Nanobody mutations against a Propionibacteriaceae PAS/PAC domain

The starting design was a nanobody (VHH) that the model could not place with any certainty on its target, a PAS/PAC domain from Propionibacteriaceae. Nothing was tested at the bench, so all structures and binding effects described here are computed predictions.

Target sequence: MEHAELLSRTVDQAGDAIVVIDREGLVRAWNRKAEELFGHKGADMLGEPLTAMIPERLRAPHDKGFKAAMDSGHLASDGRARRTKALRPDGSTVYVTMTFAVVTDAEGQALGSVAVAREWVRDA

Starting nanobody: QVQLVETGGGLVQPGGSLRLSCAASGFTFRLNYIGWARQVPGKGLEWVSYIKVNGRTAYQSSVKGRFTISRDNAKSTVYLQMNSLKPEDTAVYYCARVELKYPGGEEIPEMDYWGQGTQVTVSS

Predicted starting complex, target first:
Amino acid sequence: MEHAELLSRTVDQAGDAIVVIDREGLVRAWNRKAEELFGHKGADMLGEPLTAMIPERLRAPHDKGFKAAMDSGHLASDGRARRTKALRPDGSTVYVTMTFAVVTDAEGQALGSVAVAREWVRDA
Amino acid sequence: QVQLVETGGGLVQPGGSLRLSCAASGFTFRLNYIGWARQVPGKGLEWVSYIKVNGRTAYQSSVKGRFTISRDNAKSTVYLQMNSLKPEDTAVYYCARVELKYPGGEEIPEMDYWGQGTQVTVSS
């Protein structure tokens, strides 16, 4: 098995949702758990911006933060778990616990970002 | 500064074909959704088709199977191939940038209109 194939299958089969977007904000990875958690199929999301899953009022703040992260190569909250919400195709929301990291090349230039998420369940 | 220029309209007999073109400038074409709307005489403006960043398409039910939208990112151009034309397709066709909204989970295109449109007339 090629090293790249093993890594690709590892991302796809990981136990949490993994979403990768490039510097331009386009989806480059959308694993099996992301399909389950967010309800969007990978084939529908690959090569698309995240607009469909971001509630409208949160889109401008998200875009601003993403641009700043791509320009700088890091985030202040890099690696810290945070709670947020996303839209499913039926218009319902899912609340998630998410970590977020900027992916950089050897020179520290941002290549994109990775989000790792699982469903957040409020105490009953 | 944003410009969308439609060409390719004309007079055609029922059952005929036309290909519309839309040359875009003033924005990052490959990162935007683009679509077509039409102004039918005596009726309001209606969306016809749109194409997403990843190339996925949507069509109004009245044109599905007869019209094909496509894009050429290298030329910053969107096309609408119109086949099996009917008298009810007679309209001014406009090219527009598209933003998608998801009220209640239903995908709804909102379109900005640029340029003066191109007349399509289907008549004997």

Numbering runs sequentially along each chain and follows no antibody scheme. Residues belong to the nanobody unless marked as the target's. Each mutant was made from, and compared with, the working design, meaning the best design up to that point.

1. K52->G/K101->G, in CDR2 and CDR3, gave a predicted loss. Two long, positively charged side chains were removed, leaving glycines that allow more backbone freedom. Neither the starting design nor the mutant had a reliable placement, so contacts could not explain the result.

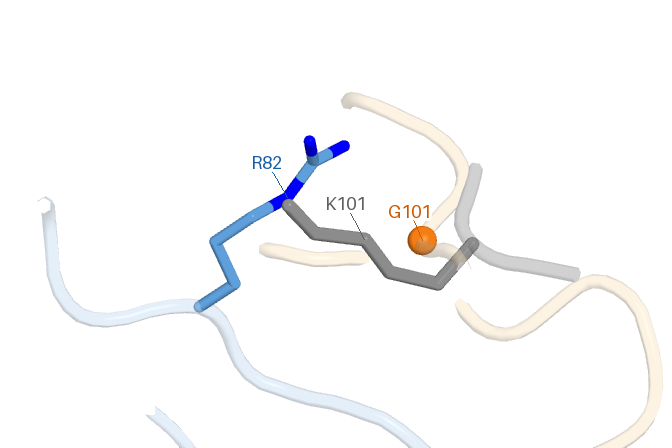
K101->G near target R82, with the old binder laid onto the new pose, the old side chain in gray, the new residue in orange and the target in blue. Dashes in these pictures mark polar contacts in a single prediction; the description keeps to bonds found in a majority of the models.

2. With R30->F/N54->R, predicted binding was weaker. CDR1 traded a positive charge for an aromatic ring, and CDR2 traded a small amide for a long, charged side chain. The pose remained uncertain, and the effects of the two mutations could not be separated.

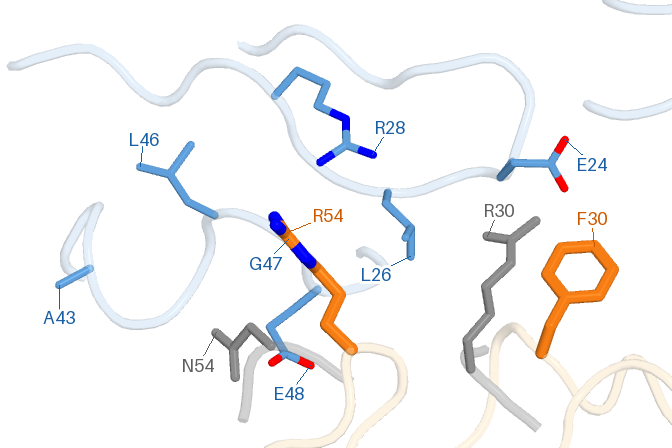
R30->F/N54->R with target E24, L26, R28, A43 and L46 to E48.

3. L31->I, alone in CDR1, made the nanobody less likely to bind, by the model. Isoleucine is as large as leucine and similarly hydrophobic, but branches closer to the backbone. With no dependable pose for either version, the cause was unclear.

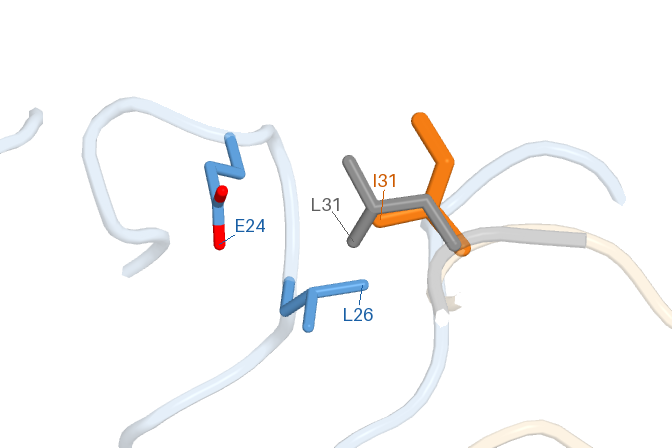
L31->I beside target E24 and L26.

4. L100->Y/G105->R decreased predicted affinity. Both mutations added bulk to CDR3, and the arginine also added charge. Again there was no settled interface to interpret, and the starting sequence remained the working design.

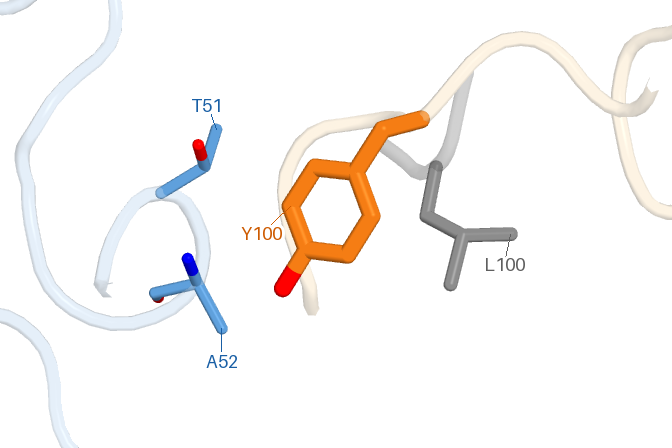
L100->Y with target T51 and A52.

5. Y33->R/I34->M, in CDR1, brought a predicted gain. The nanobody now took up a well-defined pose, in which R33 formed a salt bridge with E48 in a target loop, while M34 had no consistent contact with the target. Pairing a positive side chain with that carboxylate, which tyrosine cannot do, plausibly helped fix the orientation, although an indirect contribution from M34 could not be excluded. This mutant became the working design.

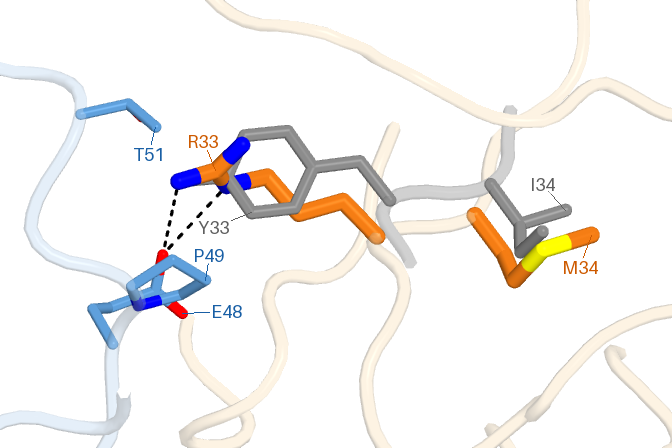
Y33->R/I34->M with target E48, P49 and T51.

6. L31->N/G105->D caused a large predicted loss. In the working design, L31 lay against target E24 and L26, and G105 in CDR3 grazed the target loop of P89, D90 and G91. The mutant could no longer be placed reliably. Asparagine may have been too polar for target L26, or aspartate may have been repelled by target D90.

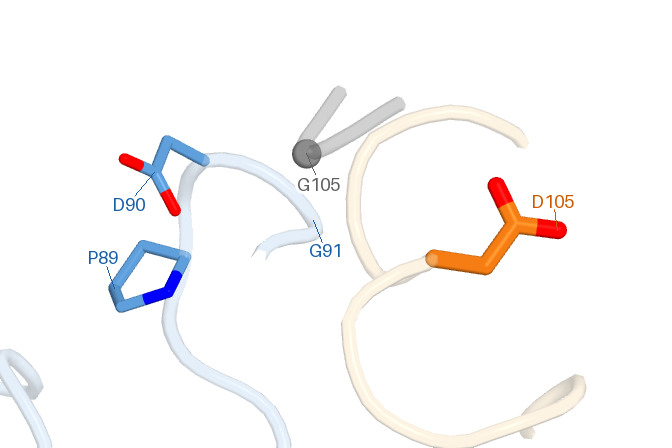
G105->D near target P89, D90 and G91, with the mutant laid onto the earlier pose.

7. After K101->Q, predicted binding was much weaker. K101 in CDR3 had formed a salt bridge with E56 on a target helix, while also lying close to the like charge of target R59. Neutral glutamine could neither repel the arginine nor form the bridge, and the pose became uncertain. Since this was a single mutation, it suggested that the attraction had been worth more than the repulsion cost.

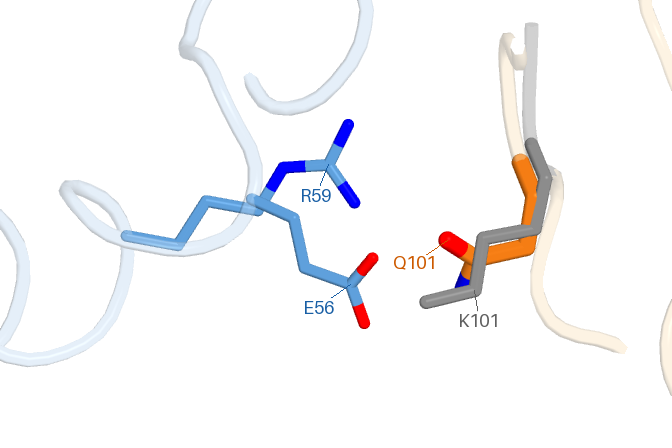
K101->Q with target E56 and R59, the mutant superimposed on the earlier pose.

8. N54->R/G105->P sharply decreased predicted affinity. N54 in CDR2 had hydrogen-bonded to the backbone of target D44 and L46, rested against target G47 and E48, and made a backbone hydrogen bond to that same glutamate. No clear pose survived. Arginine probably fitted poorly where a compact amide had been so closely engaged, though proline could also have distorted CDR3.

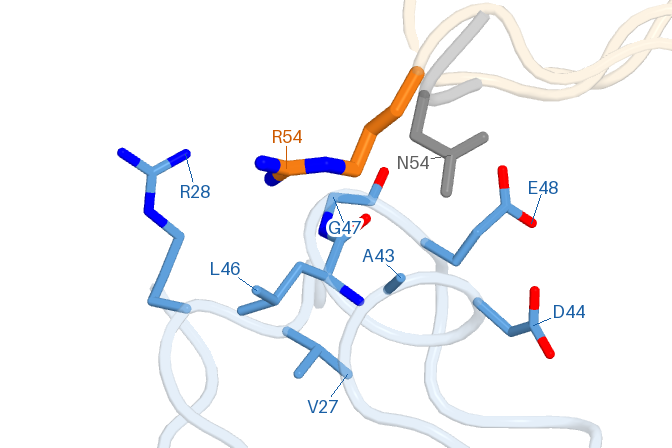
N54->R among target V27, R28, A43, D44 and L46 to E48, with the mutant laid onto the earlier pose.

9. R30->K/L31->E left the nanobody far less likely to bind, by the model. R30 had made a salt bridge with target E24, next to the contact of L31 with target E24 and L26, whereas the mutant had no settled position. Lysine kept the charge but changed its reach and geometry. Glutamate put an acid where the nearby target surface was acidic and hydrophobic, a likely mismatch, but either mutation could have contributed.

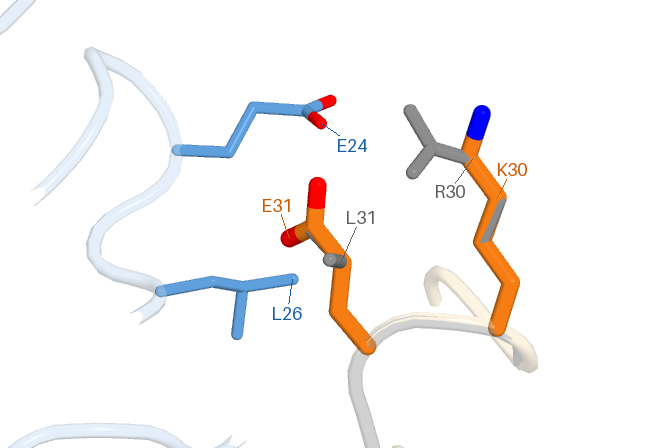
R30->K/L31->E beside target E24 and L26, the mutant overlaid on the earlier pose.

10. R33->Y/P103->V produced a predicted loss. Restoring the original tyrosine removed the charge that paired with target E48, and the placement became doubtful again. P103 in CDR3 had made no lasting target contact, so the missing salt bridge was the simpler explanation, although replacing a proline can also alter a loop's shape.

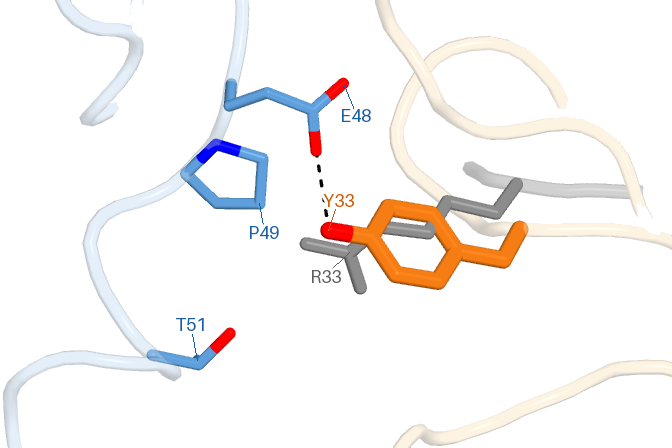
R33->Y with target E48, P49 and T51.

11. For R33->H/Y102->I, predicted binding was far weaker. The working design had R33 paired with target E48 and the ring of Y102, in CDR3, against A52 on a target helix. The mutant lacked a dependable pose. Histidine is shorter than arginine and mostly uncharged at neutral pH, and isoleucine has no flat ring, so both contacts may have suffered.

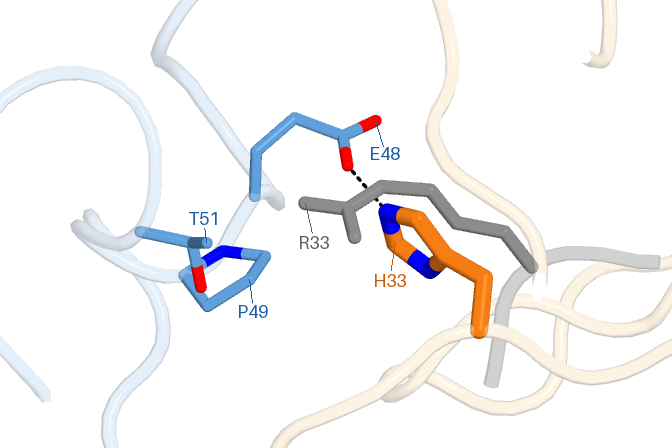
R33->H with target E48, P49 and T51.

12. R30->Y/L31->V led to a steep decrease in predicted affinity. Tyrosine could not replace the salt bridge to target E24, and valine offered less hydrophobic reach toward target L26. Either could account for the loss, but the mutant's position was too uncertain to show new contacts.

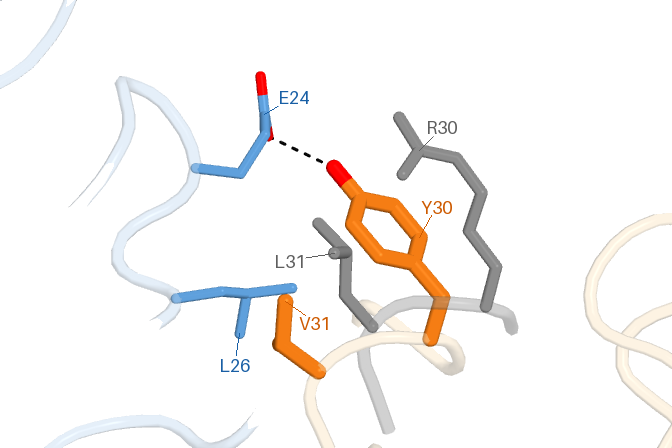
R30->Y/L31->V beside target E24 and L26.

13. L31->I/E106->K gave a large predicted gain. I31 only brushed target E24 and L26, where leucine had sat more firmly. In CDR3, E106 had grazed target P89 and K106 made no steady contact, while Y102 gained packing against target T51. These small shifts did not readily explain so large an effect. Reversing the charge at 106 may have suited the generally acidic site, but it was not tested alone, and the earlier loss with L31->I had come in a different background. Both mutations entered the working design.

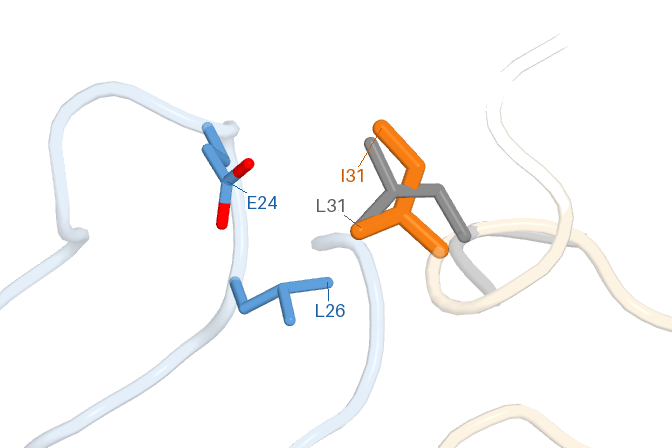
L31->I with target E24 and L26.

14. R30->S/Y102->M made binding much less likely, by the model. Serine removed the charge that had paired with target E24, and flexible methionine replaced the ring that had covered target T51 and A52. The nanobody lost its defined placement, consistent with a need for one or both of the original side chains.

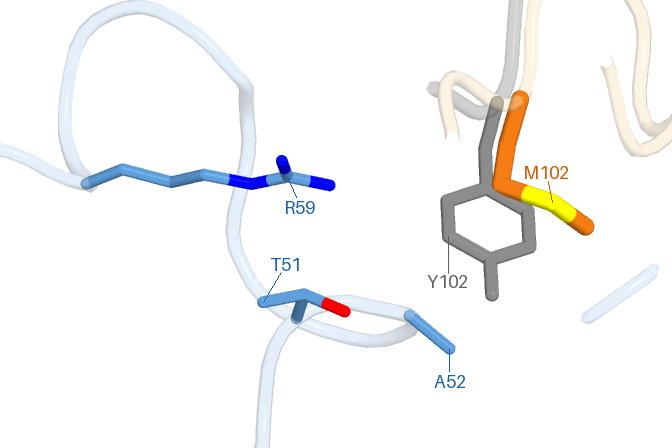
Y102->M near target T51, A52 and R59, with the mutant laid onto the earlier pose.

15. With E99->D, in CDR3, predicted affinity increased. E99 had made no persistent contact with the target, whereas D99 formed a salt bridge with R59 on a target helix. The charge was unchanged and the side chain was one methylene shorter, so the benefit probably came from better positioning of the carboxylate. D99 was kept in the working design.

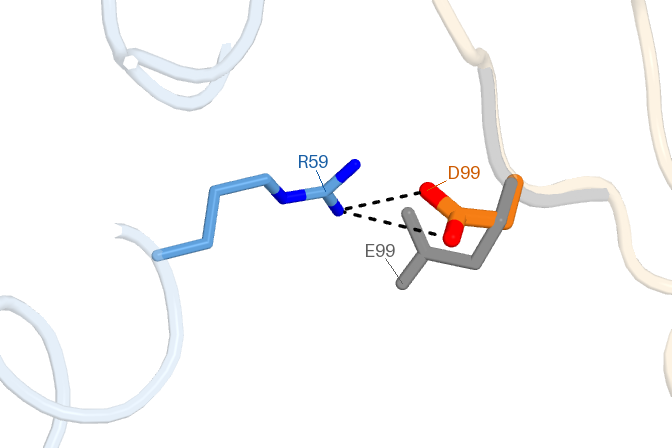
E99->D with target R59.

16. R56->I/E110->Y strengthened predicted binding. R56 in CDR2 gave up a salt bridge with target D44, and I56 made only glancing contact with target A43 and D44. Position 110 in CDR3 had no regular target contact before or after. Elsewhere, K101 was no longer close to target R59, which may have eased repulsion. The bridge to target D44 appeared dispensable here, but neither mutation could be credited alone. Both were carried forward.

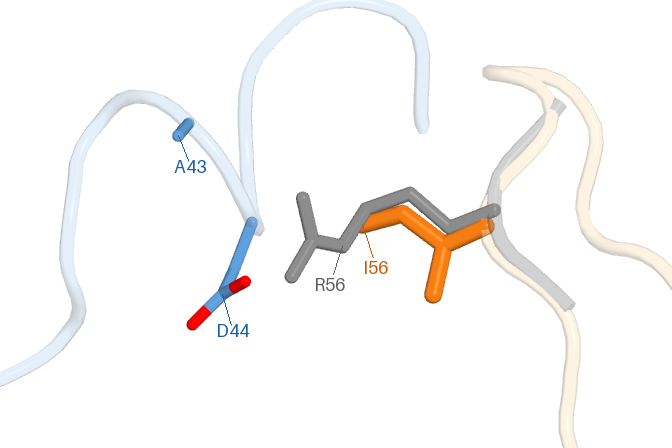
R56->I beside target A43 and D44.

17. G105->K resulted in a large predicted loss. Glycine had lightly touched target P89, D90 and G91, and lysine lay against target D90 without forming a salt bridge. That contact did not explain the outcome. Arginine, aspartate and proline here had also appeared in losing mutants, each with a second mutation, so CDR3 may have needed glycine's small size or backbone freedom.

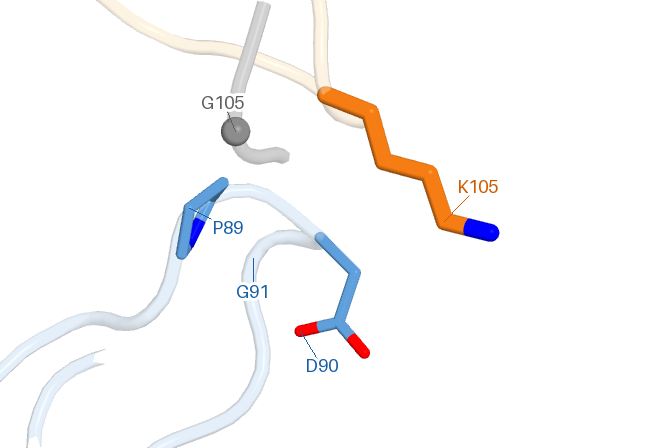
G105->K with target P89, D90 and G91.

18. After R33->N/I56->M, predicted affinity decreased greatly. By this stage R33 not only bridged to target E48 but also rested on target P49 and hydrogen-bonded to target T51, while I56 merely skimmed target A43 and D44. The mutant had no trustworthy pose. Short, neutral asparagine seemed the likelier cause, though the methionine was not tested separately.

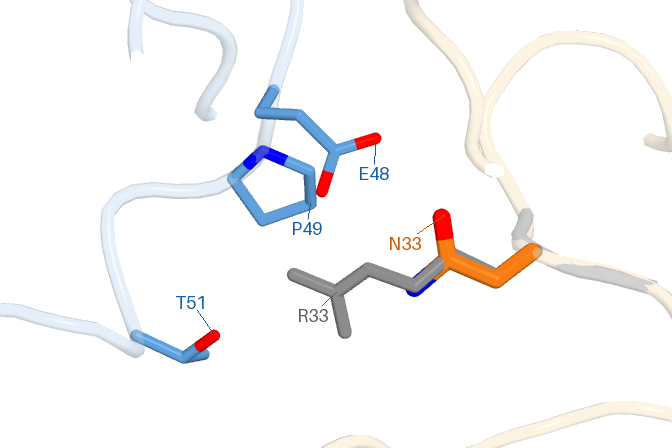
R33->N with target E48, P49 and T51, the mutant superimposed on the earlier pose.

The best design overall was mutant 16, which carried L31->I/Y33->R/I34->M/R56->I/E99->D/E106->K/E110->Y. Its predicted binding was much stronger than that of the starting design, and its interface was modelled with confidence.

Final nanobody: QVQLVETGGGLVQPGGSLRLSCAASGFTFRINRMGWARQVPGKGLEWVSYIKVNGITAYQSSVKGRFTISRDNAKSTVYLQMNSLKPEDTAVYYCARVDLKYPGGKEIPYMDYWGQGTQVTVSS

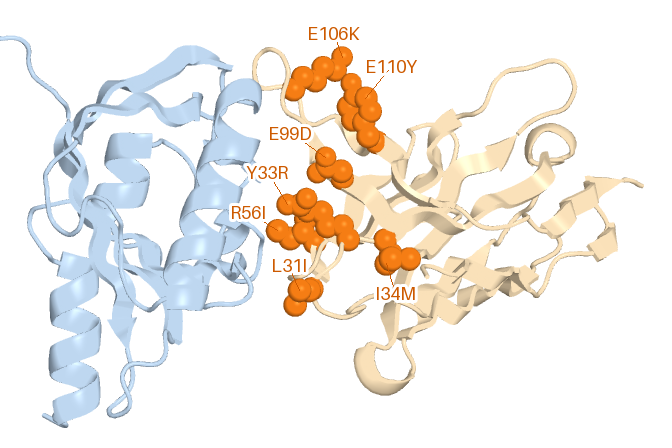
The final complex, with the target in pale blue, the nanobody in pale orange and the side chains that differ from the start as orange spheres.

Against this target, the predictions favored well-placed charges facing a mostly acidic site. In CDR1 that meant arginine at 30 for target E24 and arginine at 33 for target E48, P49 and T51. Between them, position 31 suited a hydrophobic side chain of leucine's size, and in the final complex I31 packed against target E24 and L26.

In CDR2, the favored arrangement fitted closely to the target loop around E48. K52 lay against that glutamate, and hydrophobic V53 made a backbone hydrogen bond to it while covering target L26 and P49. The small amide of N54 bonded to the target backbone. In CDR3, the predictions favored aspartate at 99 for target R59, which also took a backbone hydrogen bond from L100, along with lysine at 101 for target E56 and an aromatic ring at 102 over target T51 and A52.

The clearest things to avoid, each shown by a single mutation, were neutralizing K101 and putting a long side chain in place of G105. Replacing R30, R33, N54 or Y102, or making position 31 polar, also always came with a predicted loss, though only paired mutations tested these. Extra positive charge was not enough by itself: the predictions favored it most clearly where it could pair with a particular target carboxylate.